Researcher: The target is the VASt domain of yeast LAM5, a membrane-anchored lipid-binding protein: NEFVLKELPFDCAPGILFEIMFNSEQNEFLLDFLRGQEGSQITTIPNFTSIDGSSMTLKREYSYEKALHFPAGPKSTTCYVAEVIKRKDPDTYYEVISSIRTPNVPSGGSFSTKTRYLIRWNDEITCLLRVSFWVEWTGSSWIKGMVENGCKNGQLEAAQLMERILSKFIKNNV

The starting design is a 65-residue minibinder: MTKKFIEENAEELAEVLLSAAGLVGVSVDDAIDAIYENADEIPEEDLQILLDNSPSLREKYDEAQ

Computed backbone of the complex, before any changes:
């Protein structure tokens, strides 16, 4: 059920791309990416921290309002994001999983949308970013197929935007 | 009674469903079909989300009670 959205090479080391995407103190890329998806009211994006001292997993959480462009219904919905660094190793690879919950949509209490970011060396001077996603179900849904199709379409659009914004940041800052 | 309401208002419910769930690239006809196929099994929580996002449907629902 995991679907690869994009595989993108960049002219930088993996650690530089990781910092562009995930550094909380210099988070210009993330803010541009969220605003480019018509996100607003973005809460403060915190540093990654350990969950409870008994886990080596580093996590951060934030939320934003995402605009909706349908003839009827609400103008926005709240997106709750949790991101987890699964691996941070410049000698092998970096892995981050981003989880988005939208509890105020129909069936929203029964699913989350997960995105996996894998960053590794492509060659001696470039890195490779793989972006993939899946919908994770924790309950049943009468609209499961429509949710999965809608999420896939949205994630494909987001991945195209991400490529454009990252390319700009790499050109301008590396 | 709820099933009858849902079937009588399926097109409007489908439009609100697509909007409320943010379902990019999903056709209204597919949403209408899902509503008819599940009219007697739509969870109350989901129905209330749809009604909360449409004053027109809320009014019609209240009148049908």
């Amino acid at each position: 059920n995991e679907f690869v959205l994009k595989e993108l090479p960049f002219d930088c080391a993996p650690g530089i791309l990781f910092e562009i995407m995930f550094n909380s103190e210099q988070n210009e890329f993330l803010l541009d990416f969220l605003r480019g998806q018509e996100g607003s009211q973005i809460t403060t994006i915190p540093n990654f921290t350990s969950i409870d001292g008994s886990s080596m997993t580093l996590k951060r959480e934030y939320s934003y309002e995402k605009a909706l462009h349908f003839p009827a219904g609400p103008k926005s919905t709240t997106c709750y994001v949790a991101e987890v660094i699964k691996r941070k190793d410049p000698d092998t690879y970096y892995e981050v999983i981003s989880s988005i919950r939208t509890p105020n949509v129909p069936s929203g209490g029964s699913f989350s949308t997960k995105t996996r970011y894998l960053i590794r060396w492509n060659d001696e001077i470039t890195c490779l970013l793989r972006v993939s996603f899946w919908v994770e179900w924790t309950g049943s849904s009468w609209i499961k197929g429509m949710v999965e199709n809608g999420c896939k379409n949205g994630q494909l659009e987001a991945a195209q935007l991400m490529e454009r914004i990252l390319s700009k940041f790499i050109k301008n800052n590396v | 009674m709820t099933k009858k309401f849902i079937e009588e208002n399926a097109e409007e419910l489908a439009e609100v469903l697509l909007s409320a769930a943010g379902l990019v690239g999903v056709s209204v006809d597919d949403a209408i079909d899902a509503i008819y196929e599940n009219a007697d099994e739509i969870p109350e929580e989901d129905l209330q989300i749809l009604l909360d996002n449409s004053p027109s449907l809320r009014e019609k629902y209240d009148e049908a009670q």

How does it sit?

Modeller: Every structure here is computed, and effects on binding are inferred from those modelled interfaces rather than measured. In the binder's first helix, L17 rests against target P106, W142 and I143, while L18 and S19 meet target F70. The following loop reaches target M146, V147 and N153. Binder I35, N38, I42 and P43 gather around target W142, and D46, in the third helix, hydrogen-bonds to target S107 and W142.

Researcher: Take that as the template. What does S19R+I42W do?

Modeller: It is predicted to be neutral, so the template stays. Arginine trades serine's hydrogen bond to the target's A72 backbone for one to the H69 backbone, keeping F70 and adding P71. Tryptophan at loop position 42 lies against target W142, as isoleucine does. Together, the larger side chains rearrange contacts without evident gain.

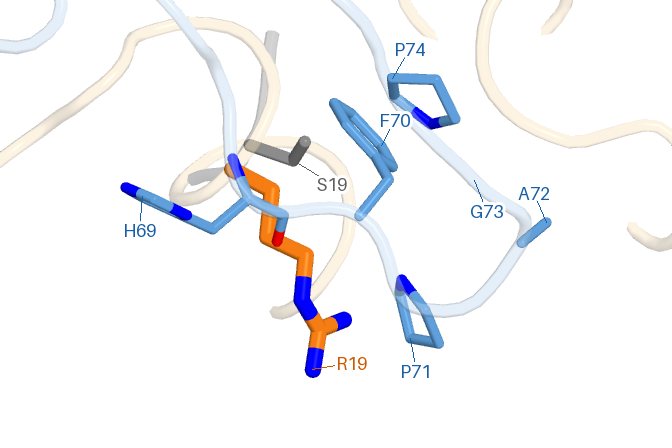
S19R beside target H69 through P74, with the old side chain gray, the new one orange and target residues blue. Only one of the repeated predictions is pictured each time, with dashes for its possible hydrogen bonds; the text counts only contacts that most of the models share.

Researcher: And V24K, in the loop after the first helix?

Modeller: This mutant is predicted to bind better and becomes the template. The backbone hydrogen bond to target N153 remains, and the long, positively charged lysine forms a salt bridge with target E157. That pairing may explain the gain, though contacts also shift around binder S19, A20 and N53.

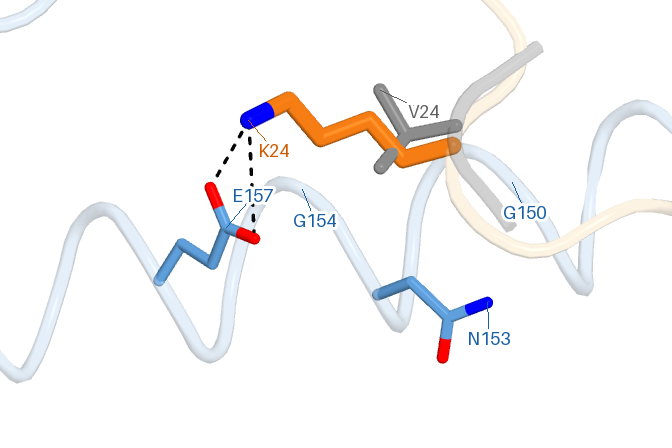
V24K with target G150, N153, G154 and E157.

Researcher: What about L17Y in the first helix?

Modeller: It is expected to be a far weaker binder and is dropped. Leucine fits among target P106, W142 and I143, whereas the tyrosine cannot be placed reliably. Its larger, polar-tipped ring may suit that hydrophobic patch poorly, but there are no dependable new contacts to confirm this.

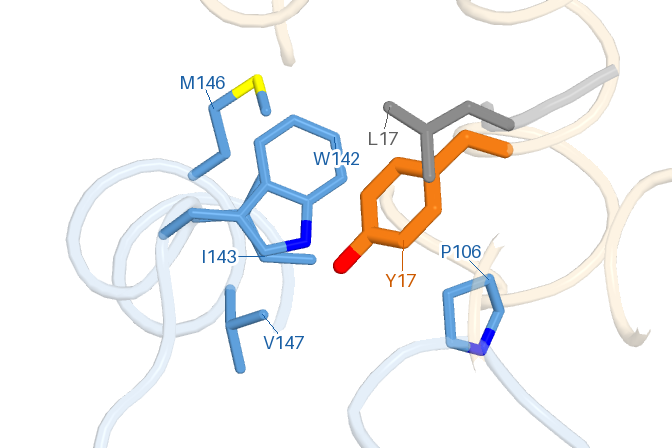
L17Y with target P106, W142, I143, M146 and V147.

Researcher: How does S19G fare?

Modeller: It is predicted to strengthen binding and joins V24K in the template. Serine contacts target F70 and hydrogen-bonds to the H69 backbone; glycine only grazes that loop. Meanwhile, binder N53 moves from target F70 to G73 and P74. Removing the side chain may let the loop settle more comfortably against the binder, even at the cost of a hydrogen bond.

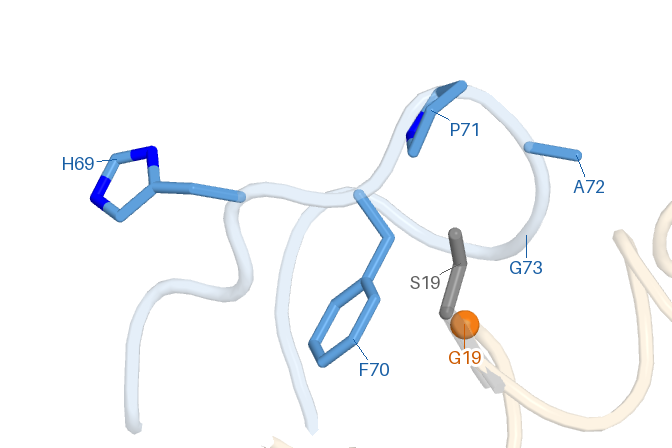
S19G beside target H69 through G73.

Researcher: What if E15K reverses a charge in the same helix?

Modeller: Predicted binding is about the same, and the mutation is not kept. Glutamate merely brushes target P71 and A72, and lysine brushes only A72. Neither has a charged partner there, which probably explains the indifference.

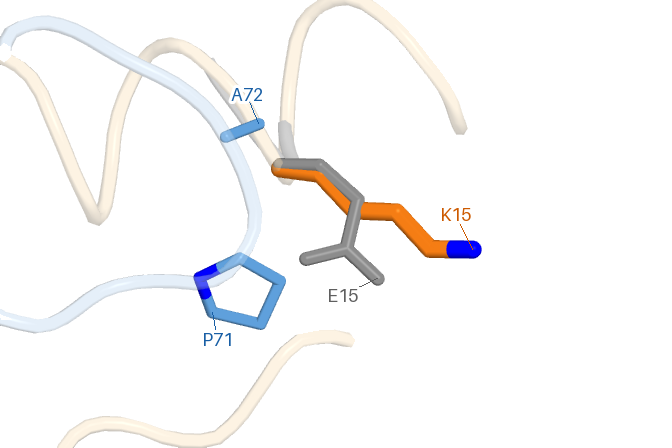
E15K near target P71 and A72.

Researcher: And N53H, in the third helix?

Modeller: It is expected neither to help nor to hurt, so asparagine stays. Both side chains lie against target G73 and P74, and the histidine ring finds no additional partner.

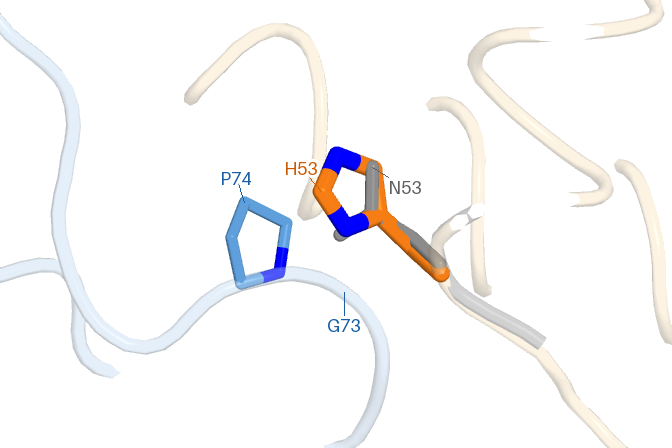
N53H with target G73 and P74.

Researcher: What does I35V do in the second helix?

Modeller: The prediction is neutral, leaving the template unchanged. Valine is one carbon smaller than isoleucine but still reaches target W142, so either branched hydrophobic residue seems adequate.

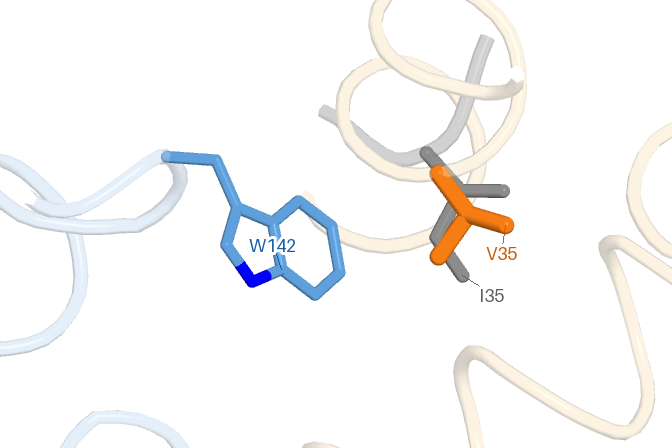
I35V beside target W142.

Researcher: How about two loop mutations, L23Q+P43V?

Modeller: The pair is predicted to be strongly deleterious and is discarded. Glutamine keeps leucine's contact with target M146 and adds a hydrogen bond to its backbone, but puts a polar amide on a hydrophobic surface. Valine loses proline's contact with target W142 and may loosen the loop. Binder A21 and A34 also lose contacts. Either mutation, or both, could be responsible.

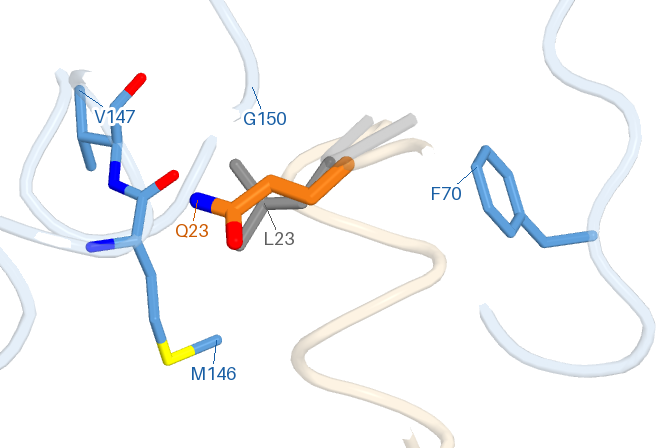
L23Q with target F70, M146, V147 and G150.

Researcher: What happens with E15K+G22M?

Modeller: This mutant is predicted to bind slightly better, and both mutations enter the template. Glycine at loop position 22 hardly reaches the target, whereas methionine's flexible, nonpolar chain settles against target L68, T77 and T102. Binder K15 still only skims target A72. Since E15K alone is predicted to be neutral, methionine is the likelier contributor.

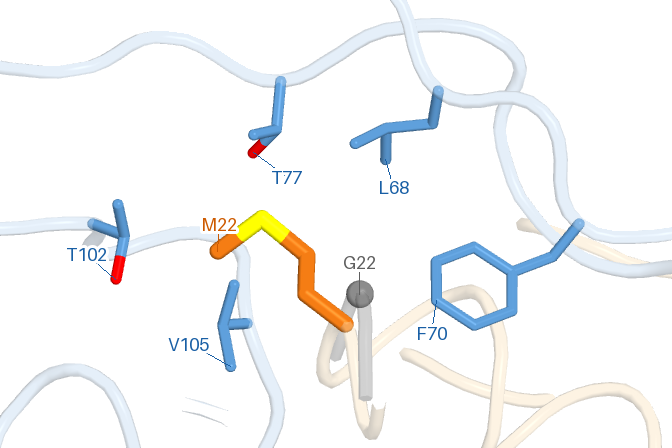
G22M with target L68, F70, T77, T102 and V105.

Researcher: What does L17Y do on this template?

Modeller: It is predicted to weaken binding greatly, so leucine stays. Here tyrosine contacts target P106 and W142 and hydrogen-bonds to the latter, but loses I143. Binder K24 loses packing against target N153 and E157, as does binder A34 against target M146. Accommodating the ring may disturb the wider fit by more than a hydrogen bond can repay.

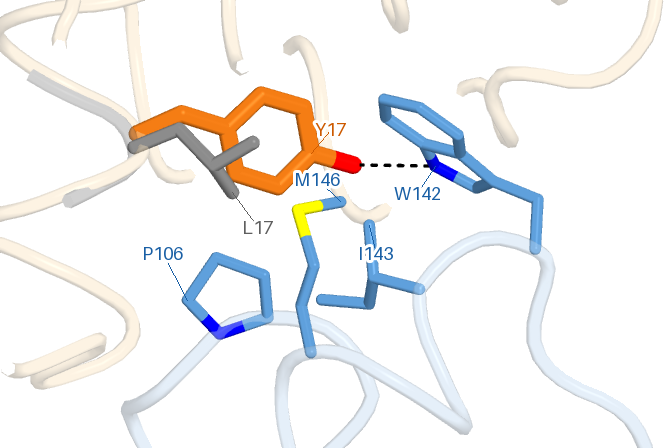
L17Y with target P106, W142, I143 and M146.

Researcher: And D30E, in the second helix?

Modeller: No real change in binding is expected, and it is not carried forward. The longer glutamate rests against target M146, which aspartate scarcely reaches, but a charged group probably gains little from a nonpolar neighbour.

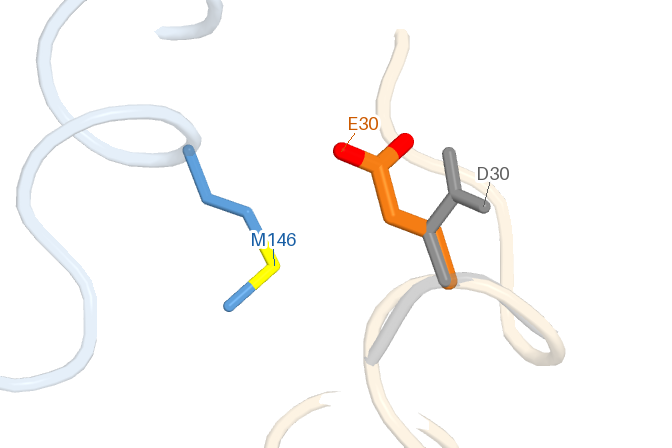
D30E near target M146.

Researcher: How does M22G+I35V compare?

Modeller: It is predicted to bind about as well as the template, which stays. Glycine gives up the packing against target L68, T77 and T102, while valine keeps target W142. That casts some doubt on the methionine: any benefit appears small.

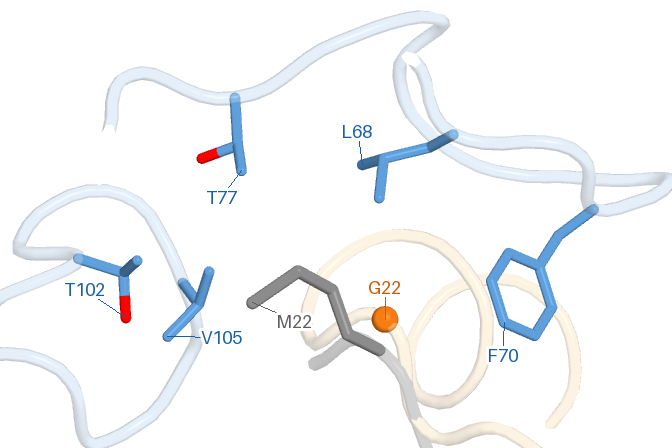
M22G with target L68, F70, T77, T102 and V105.

Researcher: What about A31W in the second helix?

Modeller: That is expected to hurt, and alanine is retained. Alanine barely meets target M146, while tryptophan presses against W142, I143 and M146. Some contacts appear elsewhere, but binder L17, A20 and M22 lose target I143, P106 and T102, respectively. The bulky ring may compete with the first helix for the same patch.

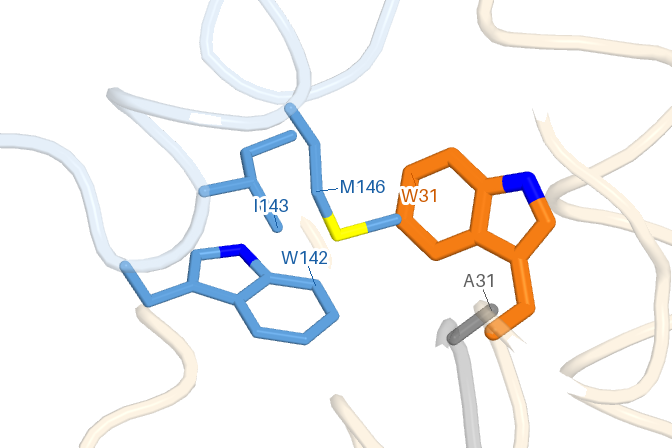
A31W with target W142, I143 and M146.

Researcher: What does K24N do?

Modeller: It is predicted to be neutral, so lysine remains. Asparagine preserves the backbone hydrogen bond to target N153 but loses the packing there and the salt bridge to target E157. The charge pair therefore seems dispensable in this template.

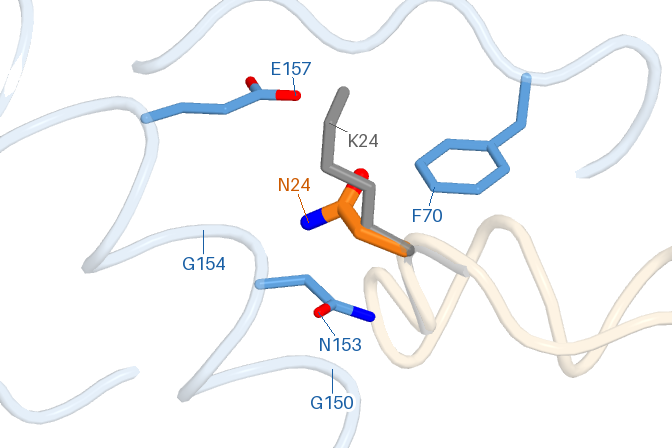
K24N with target G150, N153, G154 and E157.

Researcher: And K24V+E44K?

Modeller: Modelled binding hardly changes, and neither mutation is adopted. Valine keeps the backbone hydrogen bond and packing with target N153 but loses E157. Binder position 44, in the third helix, has no consistent target contact with either charge. The contacts do not explain why lysine's earlier predicted advantage over valine is absent here.

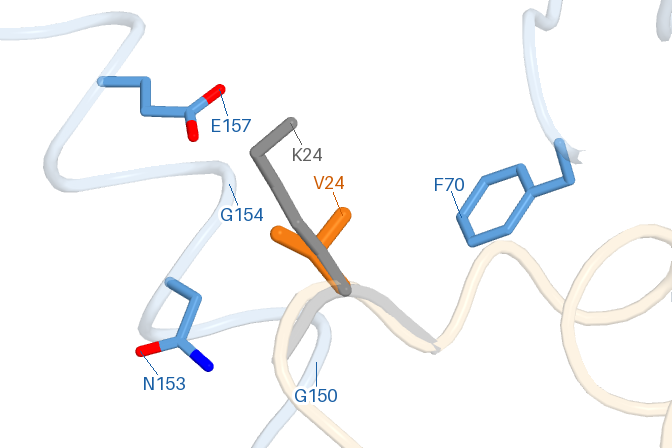
K24V with target G150, N153, G154 and E157.

Researcher: Which design comes out best overall?

Modeller: The one carrying E15K+S19G+G22M+V24K, which has a confidently modelled interface and is predicted to bind far better than the start: MTKKFIEENAEELAKVLLGAAMLKGVSVDDAIDAIYENADEIPEEDLQILLDNSPSLREKYDEAQ

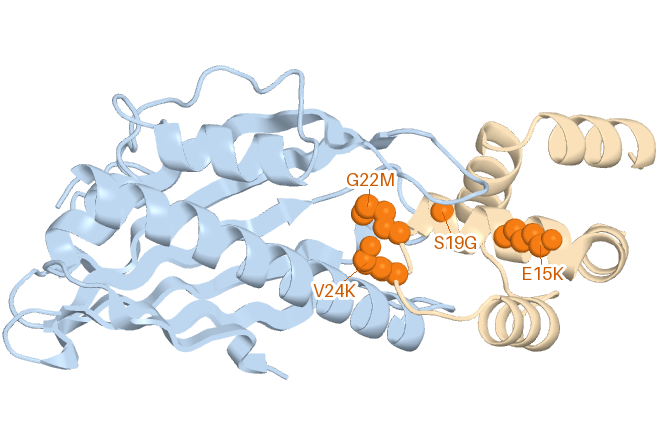
The final complex, with the target pale blue, the binder pale orange and the side chains that differ from the start as orange spheres.

Researcher: What does this target want from a binder?

Modeller: The predictions favor closely fitted, mostly nonpolar side chains over target P106, W142, I143 and M146. That means keeping binder L17, isoleucine or valine at 35, and L23 and P43, whose separate importance is unresolved. Binder D46 supplies hydrogen bonds to target S107 and W142, though no mutant tests it.

Around that core, they favor glycine at binder position 19, beside the target's F70 loop, and perhaps methionine at 22. At 24, every variant keeps the backbone hydrogen bond to target N153; lysine is a reasonable choice, but its predicted benefit depends on context. Binder positions 15, 30 and 53 tolerate the alternatives tried.

The predictions argue against tyrosine at 17, tryptophan at 31 and L23Q+P43V. Each can add a hydrogen bond or more packing, yet each appears to disturb the existing hydrophobic fit.